# Editing a minibinder against a PadR regulator

The target was the transcription regulator PadR N-terminal domain-containing protein from Amycolatopsis.

Target sequence: MRAAREMDRLATTFLIGGTDARFTAVALRRDTGLRSSRMLPLLDEMKRLGWITTEWPETDPARAQCYYRLTERGREELSDA

Starting minibinder: MNLFEVLHFILEFLQAGEIDVDDLEIVLEYIRENMDPDKEGVYRAIEEYFKEIKEAAEKGDKEKYKEIVKLFKKLFFKLKNQ

Backbone model:
Amino acid sequence: MRAAREMDRLATTFLIGGTDARFTAVALRRDTGLRSSRMLPLLDEMKRLGWITTEWPETDPARAQCYYRLTERGREELSDA
Amino acid sequence: MNLFEVLHFILEFLQAGEIDVDDLEIVLEYIRENMDPDKEGVYRAIEEYFKEIKEAAEKGDKEKYKEIVKLFKKLFFKLKNQ
């Protein structure tokens, strides 16, 4: 029950942004209100299922920043729920 | 998620000062359960950094907190650039 509601909050954030939006982990926390310990396994599961992907658009290693993005599969799968 | 993504995930919250220090042990346990056992030395280094970060935060020692987060960041870059 609780995990499903937490997943729903993350899914809503990604769906509102669509496949063109990308988020930092801090941005996801600010939007969902989830604690980092709750977000980590959910993001990992979403990535394993192919619903999100990670990107490292910064080419300077000293400025490396991970971004999270909804995939087309994720849009389809999460919208059907 | 691979190790670098998990490490960067935590680093973001540490640098922003938005980490709940009580959650660090939960995150460490998740890392151990889901990460390659051949990386045990890396996990022990992370565990020690998390312990020191938690102690500094509990004491309100902002300078120590910043120092340890900087060391953790250096570990992350070392691992990612191999």

Every structure and every change in binding here came from computation, and none was measured at the bench.

## Phe13Leu

What happened to predicted binding with Phe13Leu was that it went up. In the binder's first helix, phenylalanine had rested against target Ala25, Val26, Arg29 and Ser36. Leucine kept all but Ser36, which binder Ile19 picked up. Binder Glu12 also gained a hydrogen bond to target Thr24, and binder Glu18 reached target Arg30, so the smaller side chain may have let its neighbours settle closer. This variant became the parent, the design on which further edits were made.

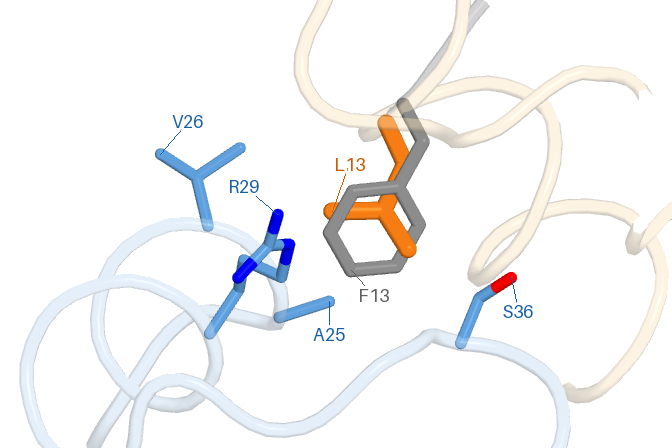
Phe13Leu, with the old side chain in gray, the new one in orange, and target Ala25, Val26, Arg29 and Ser36 in blue. Throughout, dashed lines are the polar contacts of just the one model drawn; the discussion ignores those that don't recur across predictions.

## Val6Gln+Phe9Leu+Asp23Met+Lys80Pro

Benchmarked against the parent, Val6Gln+Phe9Leu+Asp23Met+Lys80Pro ranked far lower for predicted binding. The binder could not be placed reliably, so we have only the old contacts. Its Val6 and Phe9 had covered the hydrophobic patch around target Leu40, its Asp23 had paired with target Arg35, and its Lys80 had leaned on target Trp56. Lost packing, lost charge or a proline in a helix could each have contributed.

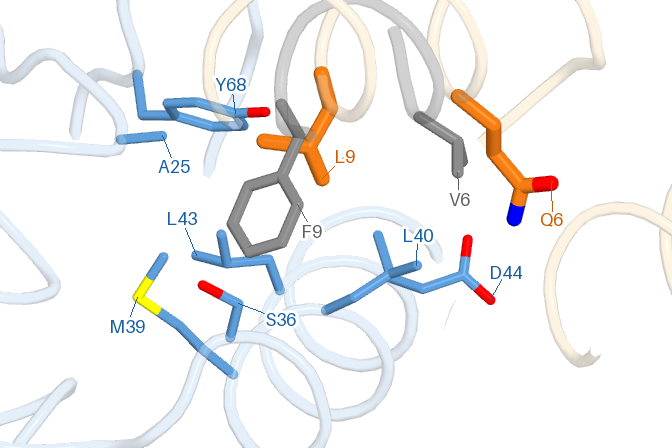
Phe9Leu and Val6Gln, with target residues including Ala25, Met39, Leu40 and Leu43.

## Ile19Thr

Of the parent and the Ile19Thr variant, neither was clearly the better predicted binder. The shorter, polar threonine only grazed target Ser36, where isoleucine had packed. Meanwhile, in the same binder loop, Asp20 gained a salt bridge to target Arg29, perhaps offsetting the loss. The parent stayed.

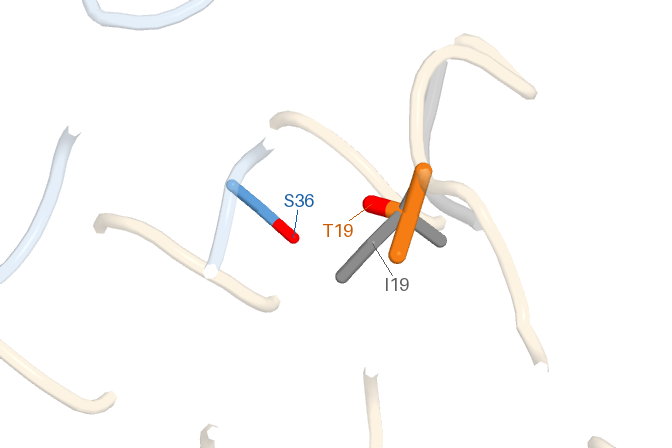
Ile19Thr beside target Ser36.

## Phe76Tyr

For Phe76Tyr, binding was expected to hold about level. Phenylalanine, in the binder's fourth helix, had lain against target Trp56. With the added hydroxyl the ring hardly touched it, and binder Phe77 lost target Ala62 and Ala64. This edge of the interface apparently tolerated some loosening, but the edit was not kept.

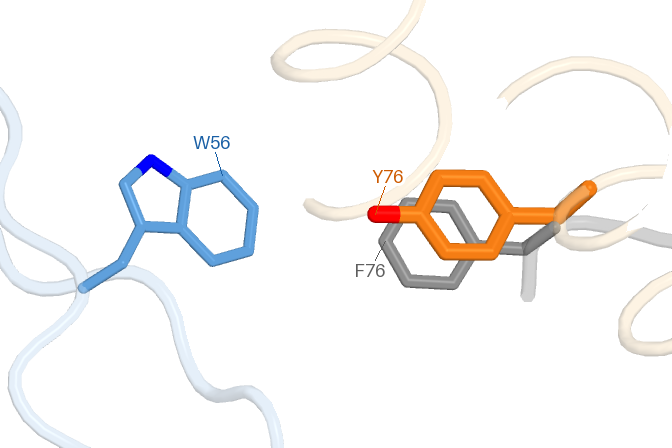
Phe76Tyr beside target Trp56.

## Glu12Arg+Leu13Gln+Ile19Gln

The Glu12Arg+Leu13Gln+Ile19Gln variant was predicted to bind less tightly than the parent. Binder Glu12 had hydrogen-bonded to target Thr24 and Gln65 and to the backbone of Ala25 and Val26. Backbone amides at the start of a helix welcome a carboxylate, whereas arginine is itself a donor, and it retained only packing on target Gln65. Binder Gln13 also gave up leucine's packing, while Gln19 gained a hydrogen bond to target Ser36, so we cannot blame one edit.

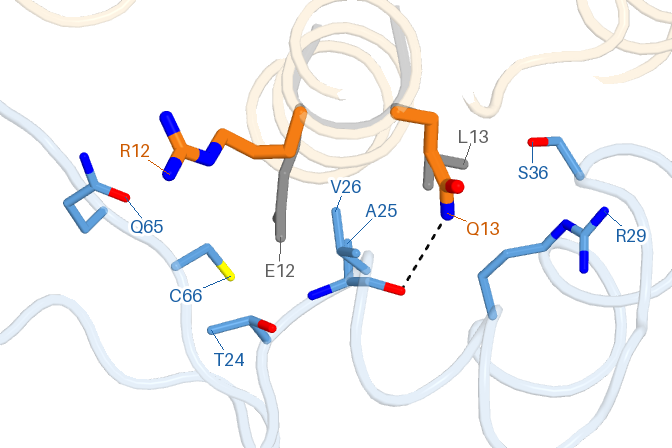
Glu12Arg and Leu13Gln, with target residues including Thr24, Ala25, Val26, Arg29 and Gln65.

## Met1Lys

With Met1Lys, predicted binding went down. The binder's methionine had nestled among target Leu40, Leu43, Asp44, Lys47 and Tyr68, its backbone hydrogen-bonded to Asp44. Lysine made no lasting contact. Because this edit came alone, the loss belonged to position 1, probably because a charged tip suited that largely hydrophobic niche poorly.

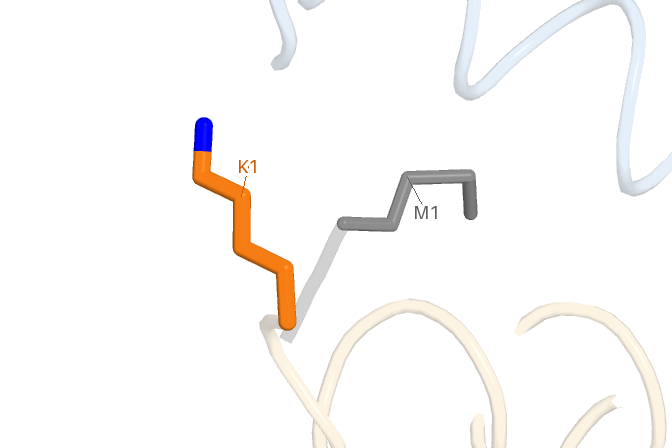
Met1Lys, with the old binder laid onto the new pose and no target residue near enough to draw.

## Phe9Asn+Leu13Phe+Glu18Gln

Set against the parent, Phe9Asn+Leu13Phe+Glu18Gln ranked far lower for computed binding. Binder Phe9 had spanned target Ala25, Ser36, Met39, Leu40 and Leu43. Asparagine kept only Ala25 and Leu40, adding a hydrogen bond to target Tyr68. The restored binder Phe13 reached into the vacated patch, and Gln18 lost the salt bridge to target Arg30. A small polar residue on that greasy surface was a likely cost, though not an isolated one.

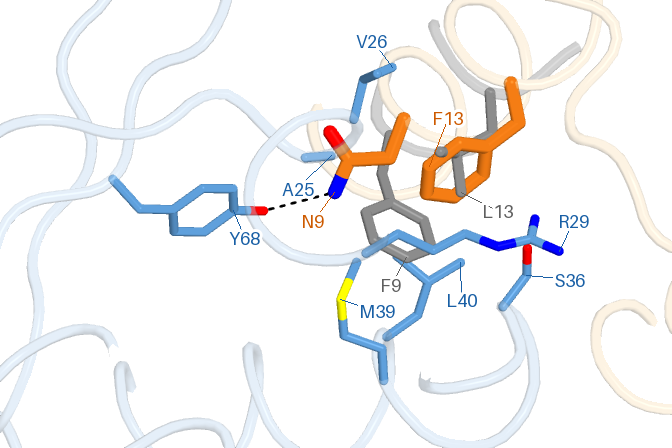
Leu13Phe and Phe9Asn, with target residues including Ala25, Met39, Leu40 and Tyr68.

## Glu12Lys+Glu18Lys+Phe77Asp

Between the parent and Glu12Lys+Glu18Lys+Phe77Asp, the better predicted binder was the parent, by far. No dependable pose emerged. In the old pose, the lysines would have faced the backbone amides of target Ala25 and Val26 and the positive target Arg29 and Arg30, plausibly unwelcoming neighbours. Aspartate also replaced a ring that had covered target Pro61, Ala62 and Ala64.

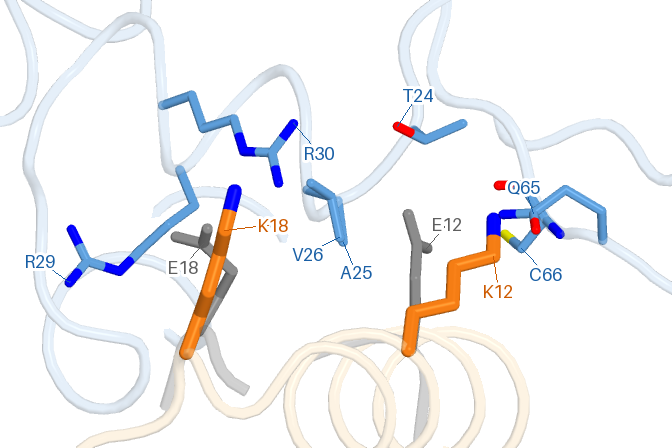
Glu12Lys and Glu18Lys laid onto the parent's pose, with target residues including Ala25, Val26, Arg29 and Arg30.

## Ile19Met+Val27Ile+Glu63Lys

For Ile19Met+Val27Ile+Glu63Lys, binding was expected to rise. In the binder's second helix, Val27 had touched only target Leu40, while isoleucine, one carbon larger, also reached Ser36 and Ser37. Binder Met19 stayed on target Ser36, and position 63 remained out of contact. Binder Glu18 and Asp20 gained salt bridges to target Arg29, Asp20 giving up its bridge to target Arg35. Fuller packing may have helped, but the edits came together, and together they made the new parent.

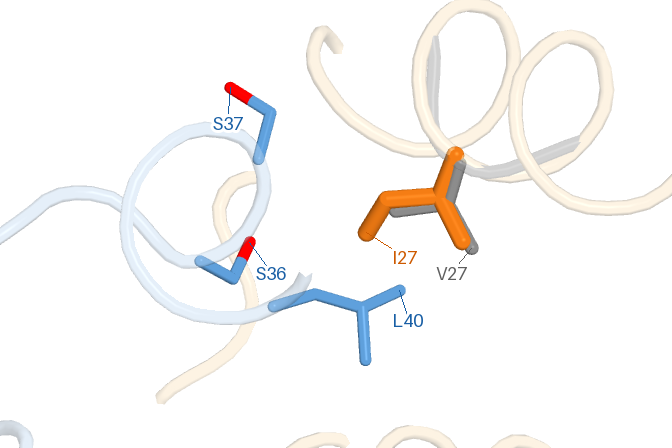
Val27Ile beside target Ser36, Ser37 and Leu40.

## Asp20Tyr+Tyr30Ile+Met35Arg

As modelled, Asp20Tyr+Tyr30Ile+Met35Arg bound far less tightly than the parent. Binder Tyr30 had lain across target Leu40, Pro41 and Asp44, hydrogen-bonding to the last, and the shorter isoleucine held none of them. Binder Tyr20 touched target Arg29 but could not form a salt bridge, and the binder's new Arg35 found no stable partner. Losing both the ring and the charge pair probably mattered.

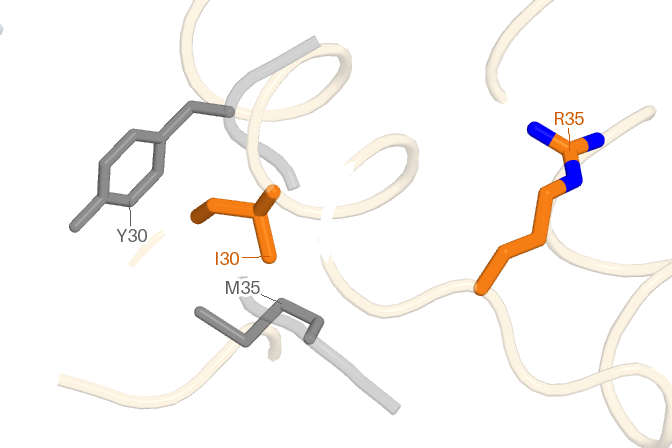
Tyr30Ile and Met35Arg, with the old binder laid onto the new pose and no target residue near enough to draw.

## Val6Ile+His8Phe+Tyr30Phe+Phe77Glu

What happened with Val6Ile+His8Phe+Tyr30Phe+Phe77Glu was that predicted binding roughly stayed put. Binder Phe30 still covered target Leu40, Pro41 and Asp44, and binder Phe8 still met target Trp56, Gln65 and Cys66. Each lost a hydrogen bond, suggesting that packing counted for more there. Binder Ile6 only brushed target Leu40, while Glu77 remained against target Pro61 and Ala62. None of these edits was kept.

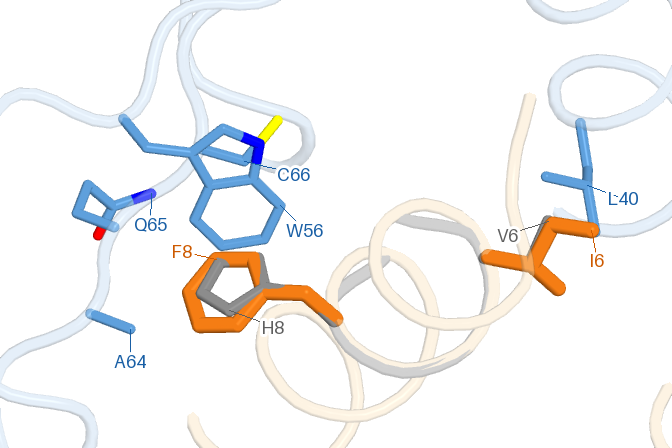
His8Phe and Val6Ile, with target Leu40, Trp56, Ala64, Gln65 and Cys66.

## Glu25Pro

Compared with the parent, Glu25Pro ranked about equally for predicted binding. Neither side chain at this spot in the binder's second helix engaged the target. Proline often disrupts helices, but is better tolerated near their beginnings, which may explain why nearby contacts shifted only modestly. The parent stood.

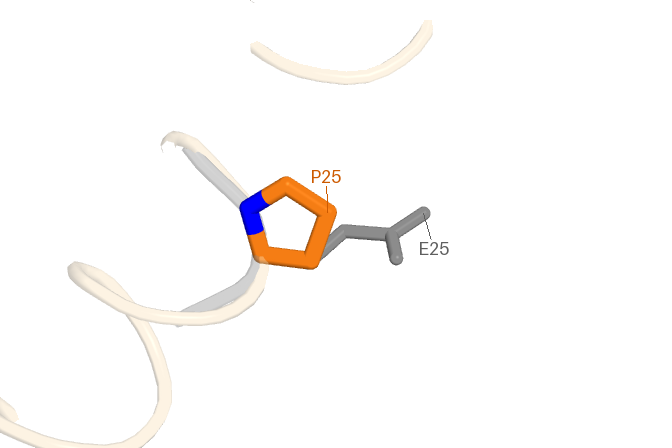
Glu25Pro, with no target residue near enough to draw.

## Leu13Val+Glu18Arg+Tyr30Phe

Of the parent and Leu13Val+Glu18Arg+Tyr30Phe, the parent was much the better predicted binder. Binder Val13 kept target Arg29 but lost Ala25 and Val26. Binder Arg18 preserved its backbone hydrogen bond but forfeited the salt bridges to target Arg29 and Arg30. Since binder Phe30 packed as before and had been tolerated earlier, suspicion fell on the shortened side chain and the reversed charge.

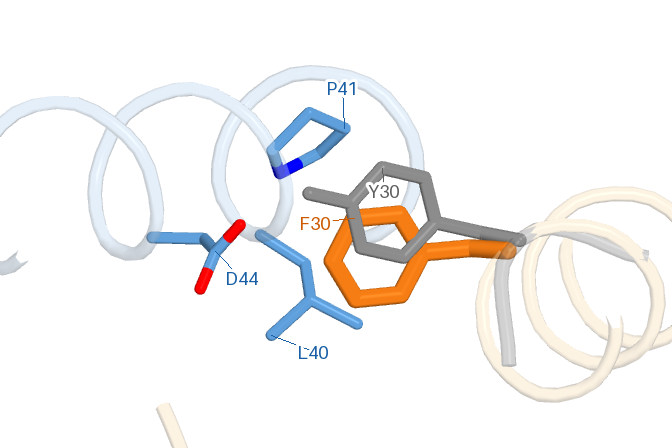
Tyr30Phe beside target Leu40, Pro41 and Asp44.

## Phe4Asn+Glu12Phe+Leu13Tyr

For Phe4Asn+Glu12Phe+Leu13Tyr, binding was expected to fall sharply. The binder shifted, and its Phe12 took over the patch around target Met39, Leu40 and Leu43 where its Phe9 had sat. Binder Met1 lost its hold on target Leu40 and Leu43, while binder Asn4 and Tyr13 offered little contact. Swapping a polar anchor for another ring may have drawn the helix out of register.

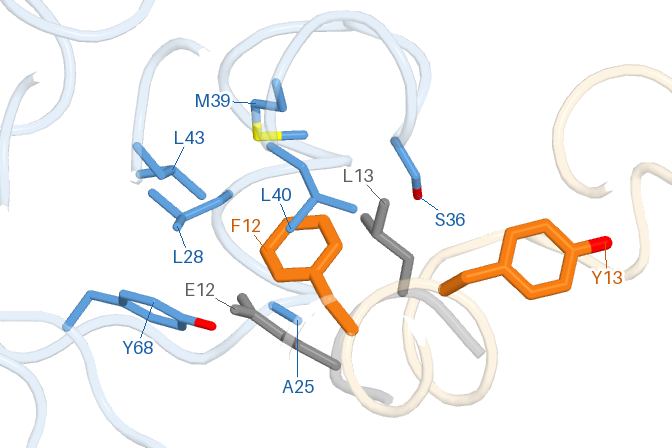
Glu12Phe and Leu13Tyr, with the old binder laid onto the new pose and target residues including Met39, Leu40, Leu43 and Tyr68.

## Met1Leu+Glu12Trp+Asp23Glu

The Met1Leu+Glu12Trp+Asp23Glu variant was computed to bind far less tightly than the parent. Binder Leu1 kept part of methionine's niche but lost target Leu40 and Tyr68. Bulky Trp12 made none of glutamate's hydrogen bonds, and binder Glu23 held target Ser37 while losing the salt bridge to target Arg35. With several anchors disturbed at once, their shares could not be separated.

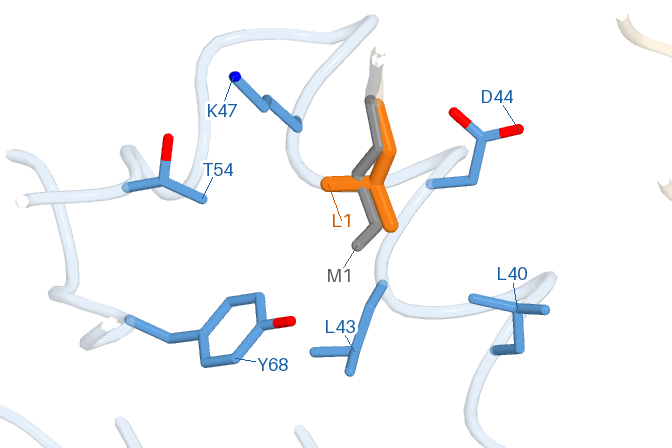
Met1Leu, with target residues including Leu40, Leu43, Asp44, Lys47 and Tyr68.

## Met1His+Asp20Glu+Ile26His

With Met1His+Asp20Glu+Ile26His, predicted binding dropped. Binder His1 merely skimmed target Asp44, and binder His26 scarcely reached target Ser37, where isoleucine had packed. Binder Glu20 kept the salt bridge to target Arg29. The more polar histidines were therefore the likelier cause, echoing Met1Lys.

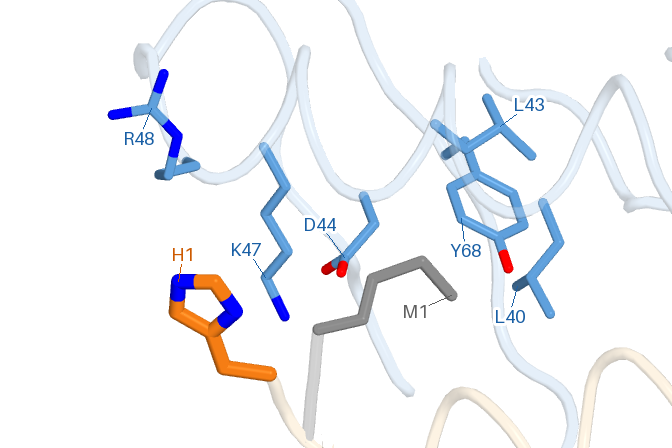
Met1His, with target residues including Leu40, Leu43, Asp44 and Tyr68.

## Phe4Ala+Glu25Pro+Phe77Ile+Asn81Ser

Benchmarked against the parent, Phe4Ala+Glu25Pro+Phe77Ile+Asn81Ser ranked higher for predicted binding. The edited residues' own contacts did not explain it: binder Ile77 sat on target Pro61 and Ala62 as phenylalanine had, and the others made little or no contact. However, binder Lys73 gained a hydrogen bond to the backbone of target Ala62, and binder Phe76 reached target Ala64, so the fourth helix may have seated better. Glu25Pro alone had made no clear difference. This variant became the parent.

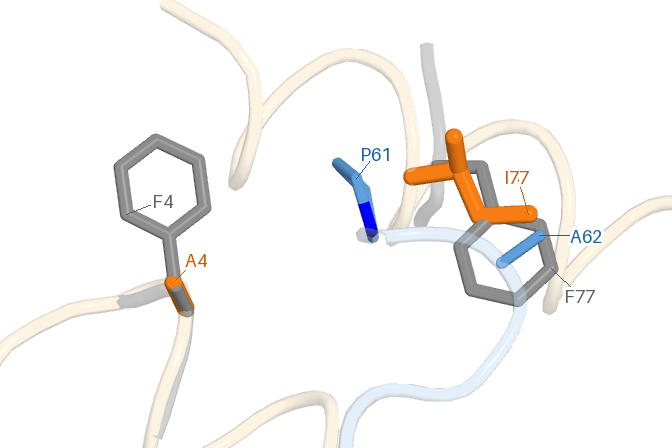
Phe77Ile and Phe4Ala, with target Pro61 and Ala62.

## His8Lys+Glu12Asp+Ser81Asn

Between the parent and His8Lys+Glu12Asp+Ser81Asn, neither stood out as the better predicted binder. Binder Lys8 kept target Trp56, Gln65 and the bond to Ala64's backbone, and binder Asn81 met target Pro61. The shorter Asp12 lost glutamate's hydrogen bonds, so those were evidently not indispensable here. Retaining the negative charge, or new packing by binder Leu13 and Ala16 on target Ala25 and Val26, may have cushioned the loss. The parent stayed.

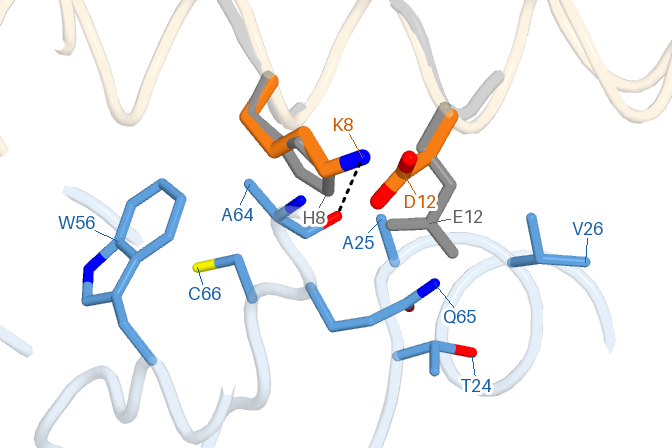
His8Lys and Glu12Asp, with target residues including Thr24, Val26, Trp56, Ala64 and Gln65.

## The final design and what the target favored

The best design carried Phe4Ala+Phe13Leu+Ile19Met+Glu25Pro+Val27Ile+Glu63Lys+Phe77Ile+Asn81Ser. It ranked far above the start for predicted binding, with a confidently modelled interface.

Final sequence: MNLAEVLHFILELLQAGEMDVDDLPIILEYIRENMDPDKEGVYRAIEEYFKEIKEAAEKGDKKKYKEIVKLFKKLFIKLKSQ

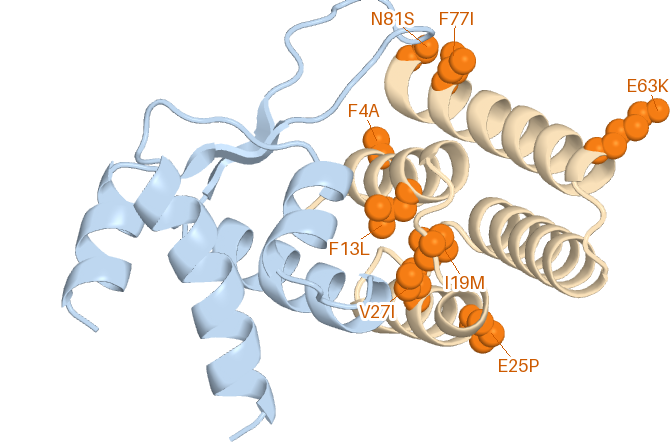
The whole final complex, with the target in pale blue, the binder in pale orange and side chains that differ from the start as orange spheres.

So what did this target want? Around its Leu40, the predictions favored hydrophobic cover from the binder: methionine at 1, phenylalanine at 9 and an aromatic ring at 30. They preferred leucine to phenylalanine at 13, beside target Val26. They also favored acids, at 12 facing the helix start at target Ala25, and at 18, 20 and 23 facing target Arg29, Arg30 and Arg35. Binder Met19, Ile26 and Ile27 filled in around target Ser36 and Ser37, while positions 8, 76 and 77, near target Trp56 and the loop after it, were more forgiving.

The predictions argued against polar or charged replacements at 1 and 9, positive or bulky residues at 12, a positive charge at 18, and losing the ring at 30. Of those warnings, only lysine at 1 was tested alone, and the rest were inferred from edits made in combination.